# Fitting a minibinder to an SRPBCC family protein

A proline set within a helical stretch marked this site on an SRPBCC family protein from an unclassified Lactobacillus. Around it lay leucines, an isoleucine, a histidine and several lysines, with loops alongside. The binder was a 69-residue helical miniprotein.

Target, possibly one domain of the full protein: MEQKIFTNVRLVNQNQEQVQRFLLQPQSILKWVPEIRITEQSSDQFVIERTTEAPNKREQIKIISDNDQVTYVSTQGKIAYQVEFQLSKQSGKTLIKESLYLADQAAGKLPLKLLKPIAKHAFNLNLNNLAQVLEAQS

Starting binder: DLDMEENLARIAEKYPAFRKAIRKFVKKYFGGDPDEAEKEFADAAYKLAQSVSNPDDRRFLLRVYNEAQ

Predicted starting complex, target first:
């Protein structure tokens, strides 16, 4: 059904509960993902529009929480995807494993040889921004 | 030998022209013509390979050119 495309890992100097709480708030995404706007919002869903060139100029994101995992489910863009943030405690810090998933059908239609490293890098840059924002919130 | 993802990230961080080429590739691929997008990305990698002074960077960019054809 869904295929894992890549995983990025980042150790963050912040406790897990704070990391999870931050990811669960839709407005938080504005602090770590550049060049977007939120145009619609509810408690667990929001619509973003990108201010620059992007495949998903507009997309709807639903936030799902389950134990130590937060999942962003993106629909209504040209590429539907999910991002899972798996959180675990490491010596007072939080290890974030960020994994991107595509439906097998969508994955089969994409030139993943080129798109996978491109996307992995872009998500990793934003993950580094996320870490910096979280660490600044002492 | 060379991890495509790791080297692509390193080259994109080092060369603004390569970051721009990546953005154009993604835009064109999803905006209308995937074959032309791949060809233009290959051409951009080749052009950059001719202008860089670091031989390891040039070698990687020529690999990208070959992979994107």

All structures and effects on binding described here were computed, and none was measured. Each step altered the parent, meaning the best design up to that point.

At the outset, the binder's helix 1 lay along target P117, I118, K120 and H121. Helix 2 reached from target L114, L115 and I118 to the loop residues E53, P55, K78, I79, L110 and P111. Helices 3 and 4 met target L114 and K113, respectively.

## The helical face and its rim

With A9G+A12G+F25M+F41E applied to the binder, predicted binding went down. Binder A9 had rested on target H121, F25 on L114, L115 and I118, and F41 on L114, while A12 had no stable partner. The variant could not be placed with confidence. Glycines tend to loosen helices, and glutamate is a poor neighbor for leucine, but no single change could be blamed.

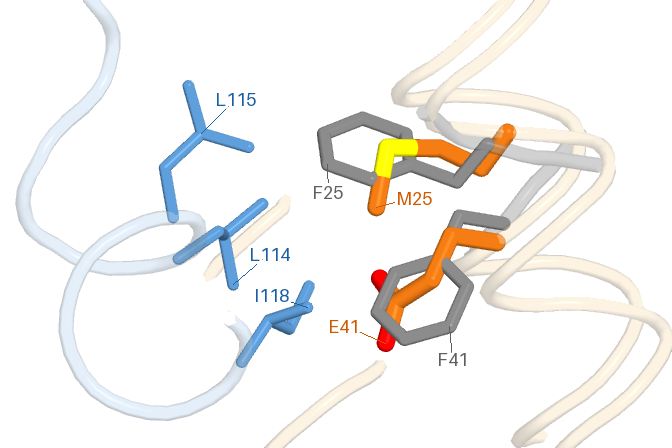
F25M and F41E, overlaid on the parent's pose near L114, L115 and I118, with old side chains gray, new ones orange and target residues blue. Throughout, dashed lines are the polar contacts of just the one model drawn; a bond that most other predictions lack is treated as absent in the text.

The A12V+G31N variant was expected to bind more strongly and became the parent. The larger valine reached target H121, and asparagine hydrogen-bonded to target K78, which glycine had only grazed. Binder E5 switched its salt bridge from K120 to K116, and E67 lost its bridge to K113. Either new side chain might have supplied the gain.

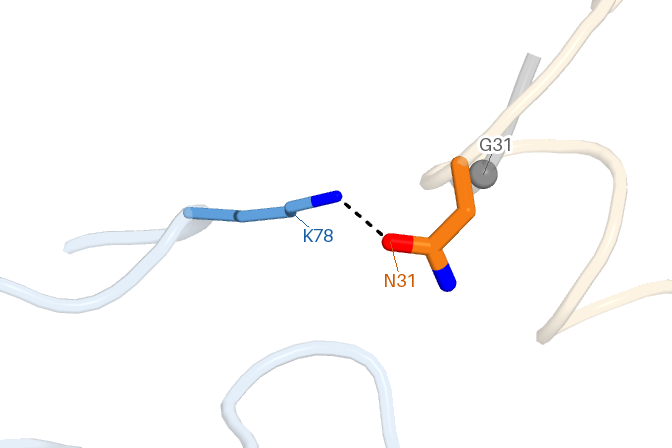
G31N beside target K78.

For F30Q+E67R, the prediction was worse. Binder F30 had nestled among target P55, I79, L110 and L115, with a backbone hydrogen bond to K78, whereas E67 only brushed K113 and L114. No reliable pose emerged. A polar amide in that greasy pocket and a positive charge near K113 were both plausible liabilities.

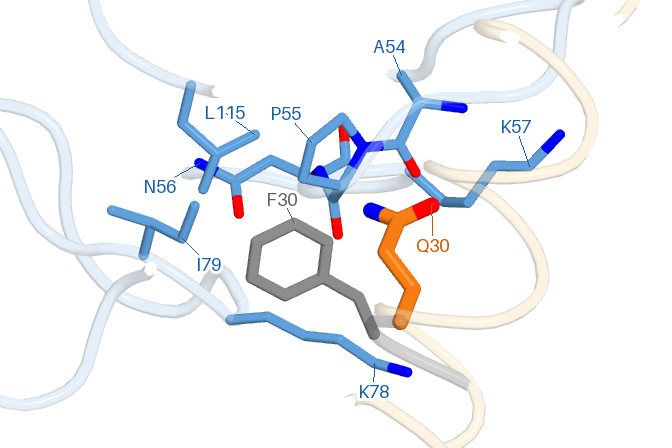
F30Q, overlaid on the parent's pose near target P55, K78, I79 and L115.

## Helix 2 and the target loops

When I22T was applied, predicted binding rose sharply, and the change was carried forward. Threonine lay against target I118 as isoleucine had, while binder F25 and E67 picked up contact with L114. The smaller branched side chain may have let the helices settle better, although the contacts did little to explain so large a gain.

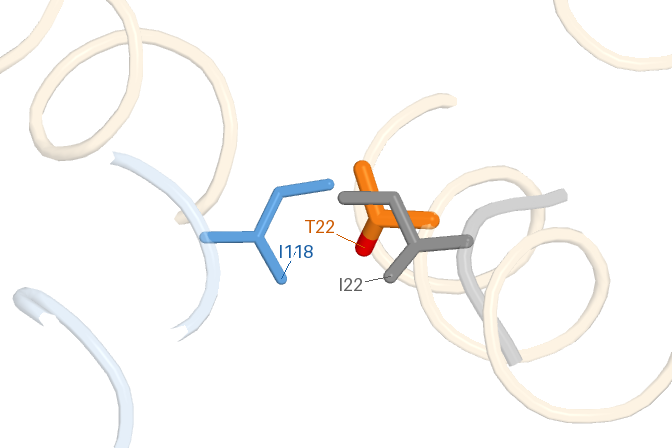
I22T next to target I118.

The Y29L variant was expected to bind far more weakly than its parent. Leucine kept tyrosine's contact with target P111 and even added L115. Aromatic rings stack well against proline, so the loss of that flat face may have outweighed the extra contact.

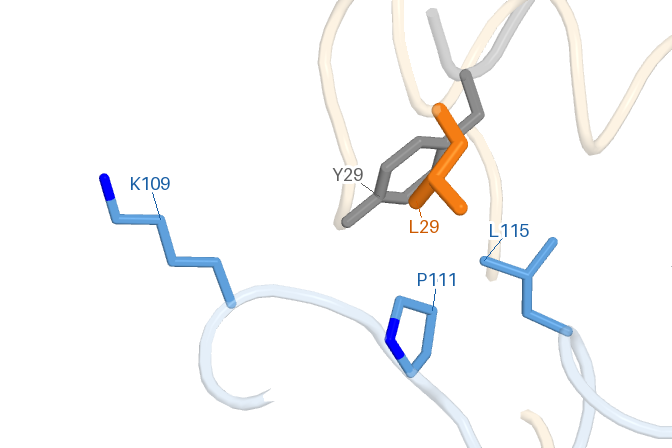
Y29L with target K109, P111 and L115.

For F30V, the computed verdict was much worse. Valine touched target P55, K78 and I79, but gave up L110, L115 and the backbone hydrogen bond. Binder Y29 and V26 took over L110 and L115, and E67 paired with K113 again, without making up the loss. This single change suggested that the pocket needed phenylalanine's reach as well as its hydrophobicity.

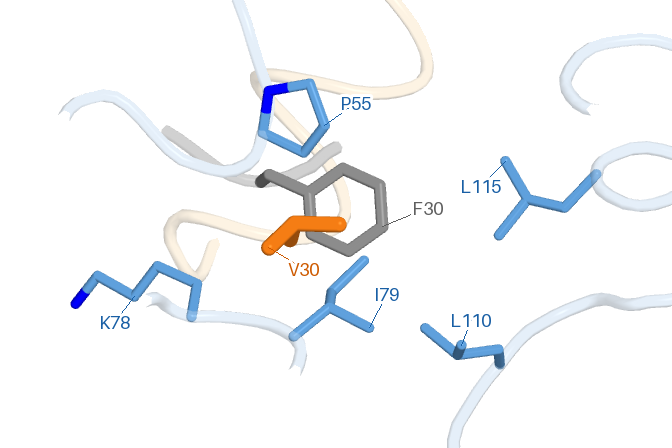
F30V among target P55, K78, I79, L110 and L115.

## The histidine and the loop pocket

With E13Q+E38N, modelled binding dropped steeply. In the parent, binder E13 lay against target H121 and hydrogen-bonded to it; glutamine made no lasting contact. Binder V12 also left H121, and E5 swung from K116 back to K120. Position 38 only skimmed target P111 in either form. Losing the carboxylate beside histidine was thus the likelier cause, though it was not tested alone.

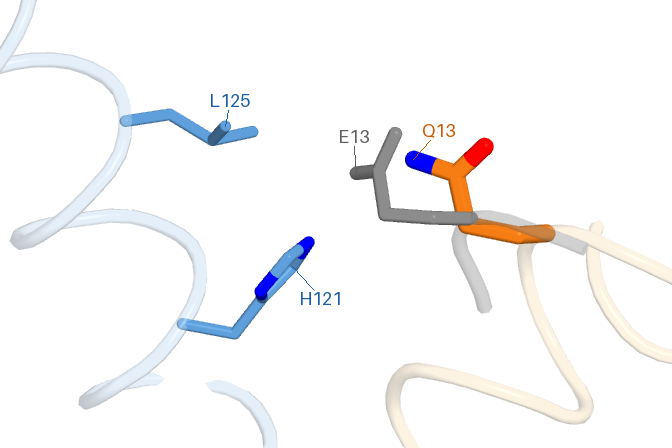
E13Q near target H121 and L125.

The V12S+F30V variant showed weaker predicted binding than the parent. Serine scarcely reached target H121, and V30 again fell short of L110 and L115. The hydrogen bonds from binder E13 to H121 and N31 to K78 disappeared, although F25 gained P111 and V26 gained L115. Since F30V alone had fared worse still, this result gave no evidence that serine itself was harmful.

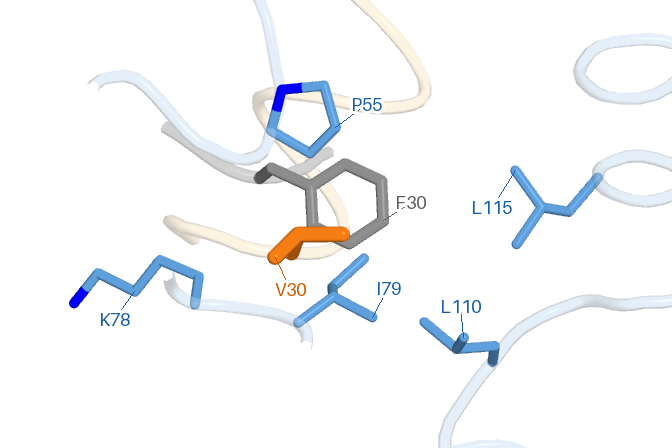
F30V, from the double variant, with target P55, K78, I79, L110 and L115.

For V26T, the prediction was far worse. Threonine has nearly valine's shape and still met target P55. However, binder F30 and N31 both lost their hydrogen bonds to K78, N31 turned to the backbone of target A54, and F25 left L114. A hydroxyl in place of a methyl apparently disturbed this nonpolar patch, in contrast to the benefit of threonine at position 22.

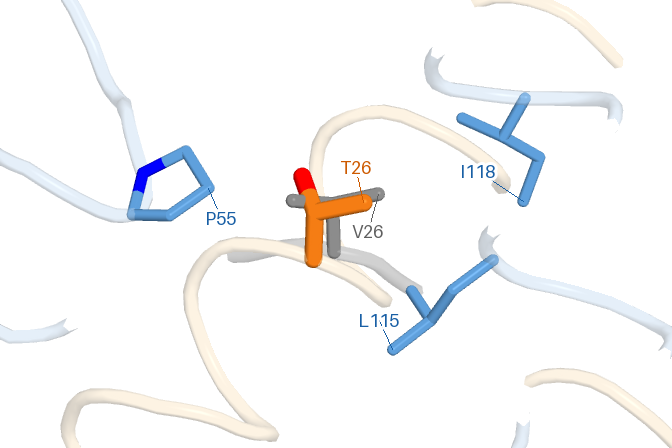
V26T with target P55, L115 and I118.

Applying F25W+K27L+F30L+E67D lowered predicted binding. Tryptophan met target P111 and L114 but abandoned L115 and I118. Binder L27 added A54 and P55 to its contact with E53, L30 retained only P55 and I79, and the shorter D67 lost L114. The binder shifted, taking M4 and E5 off target P117 and bringing L8 onto L114 and V12 onto P117 and I118. The cost could not be divided among the changes.

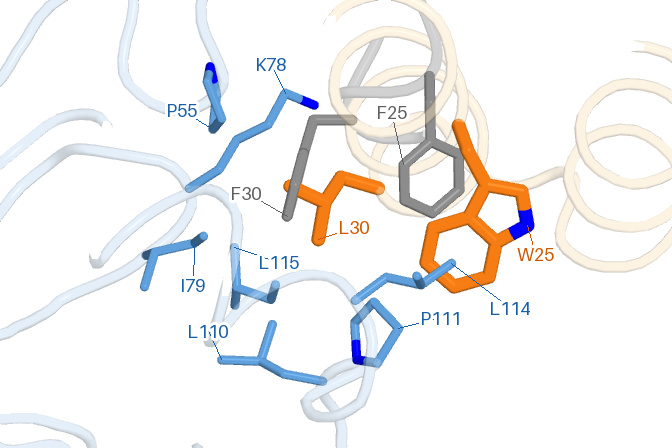
F30L and F25W with target P55, I79, L110, P111, L114 and L115.

## Around the target's L114

The A68Q variant was expected to bind much more weakly. Alanine had only glanced against target L114, and glutamine found no stable partner. Yet helix 1 was affected: binder M4 and E5 left P117, E5 left K120, and L8 gained L114. Perhaps the longer side chain disturbed the packing of the binder's own helices.

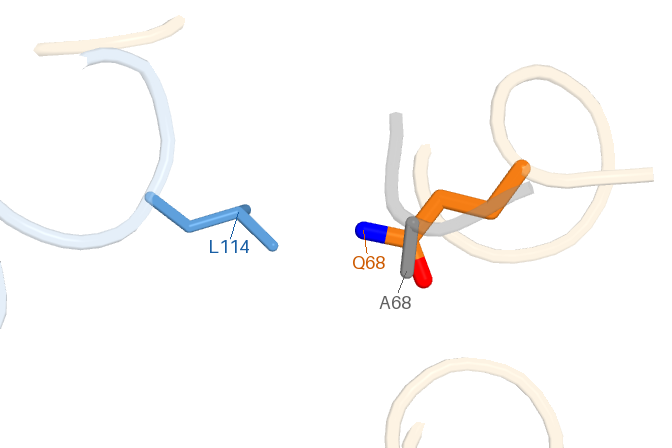
A68Q near target L114.

For F30L+E67M, the computed outcome was far worse. Binder F30 had filled the loop pocket and E67 had leaned on target L114, but the variant yielded no trustworthy pose. The result agreed with the earlier replacements of F30, although methionine's share remained unknown.

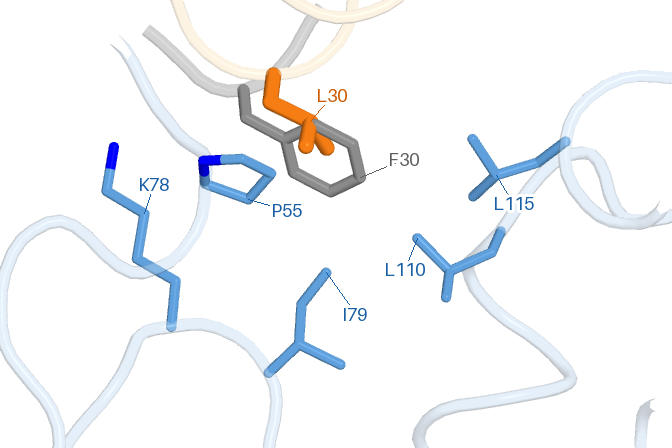
F30L with target P55, K78, I79, L110 and L115.

With A9E+E38M, predicted binding stayed about level, and the parent was retained. Glutamate kept alanine's contact with target H121, while methionine settled onto P111 and L114, where E38 had hardly reached. Meanwhile binder V12 lost its contact with H121 and E13 its hydrogen bond. A nonpolar gain may have cancelled a loss at the histidine.

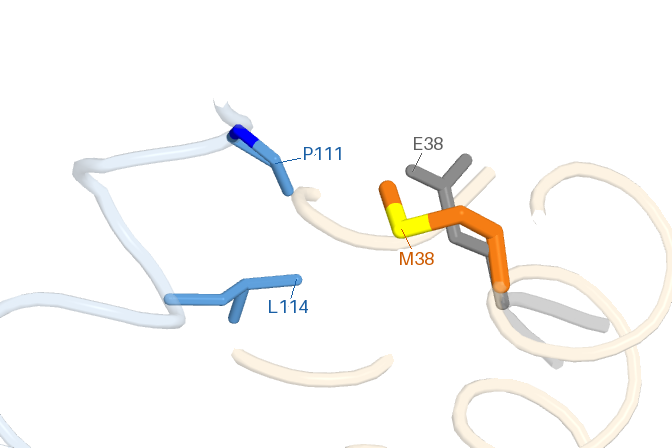
E38M beside target P111 and L114.

## Helix 1 and the target's P117

The E5R variant had far weaker expected binding. Glutamate had formed a salt bridge with target K116 and rested against P117 and K120. With arginine, no dependable placement was found. Reversing the charge presumably turned attraction to these lysines into repulsion.

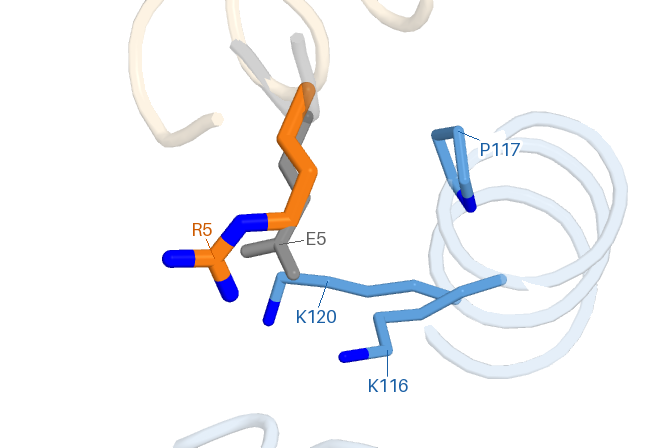
E5R with target K116, P117 and K120.

For L8F, the prediction was better, and the variant became the parent. Phenylalanine preserved leucine's contacts with target P117 and I118 and extended to H121. Binder V26 also gained I118. The broad ring probably covered this part of the helix more fully, offering a flat face to both proline and histidine.

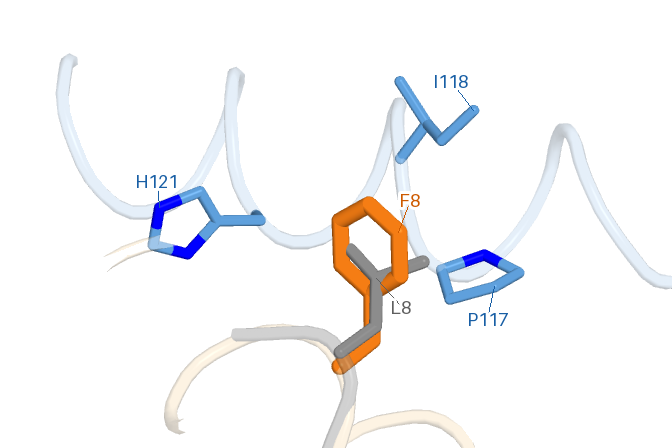
L8F against target P117, I118 and H121.

When E5D+N31G+F41Y+E67I was applied, predicted binding went up, and the whole set was kept. Aspartate maintained the salt bridge to target K116 and the contacts with P117 and K120. Tyrosine stayed on L114, and isoleucine lay against K113 and L114 as glutamate had in this parent. Glycine surrendered the hydrogen bond to K78, so that bond was dispensable here. A nonpolar residue at position 67 might have suited L114 better, but the contacts singled out no cause.

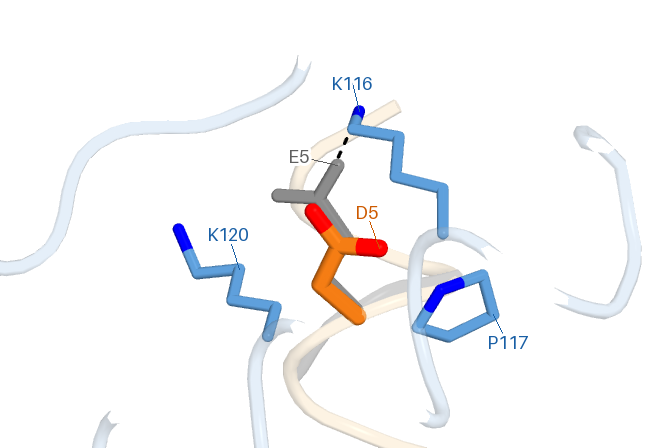
E5D with target K116, P117 and K120.

## The whole interface

That variant was the best overall, with a confidently modelled interface and far stronger predicted binding than the start. It carried E5D+L8F+A12V+I22T+F41Y+E67I, position 31 having returned to glycine.

Final binder: DLDMDENFARIVEKYPAFRKATRKFVKKYFGGDPDEAEKEYADAAYKLAQSVSNPDDRRFLLRVYNIAQ

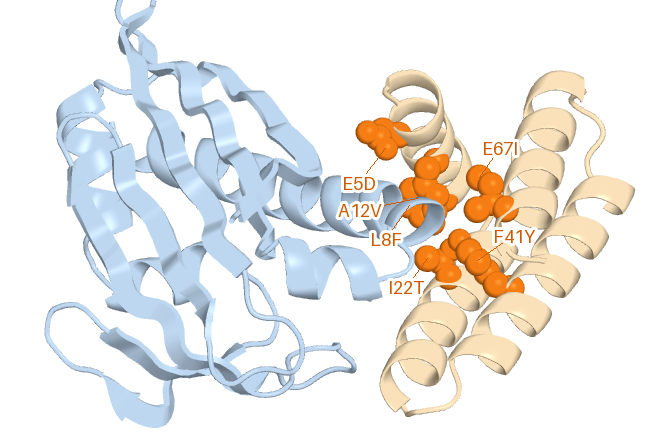
The final complex, with the target pale blue, the binder pale orange and side chains that differ from the start as orange spheres.

The predictions favored a nonpolar center with aromatic rings in particular places: binder F30 in the pocket of target P55, I79, L110 and L115, Y29 against P111, and F8 across P117, I118 and H121. Nearby, they favored nonpolar V26 at P55 and threonine over isoleucine at position 22, beside I118. Binder F25, Y41 and I67 covered target L114, though none was tested alone.

At the rim, the models favored an acidic residue at binder position 5, facing target K116 and K120. With less certainty, they favored E13 and V12 beside H121.

The changes they argued against were a positive charge at position 5, leucine in place of Y29, smaller or polar replacements for F30, a hydroxyl at position 26 and glutamine in place of A68.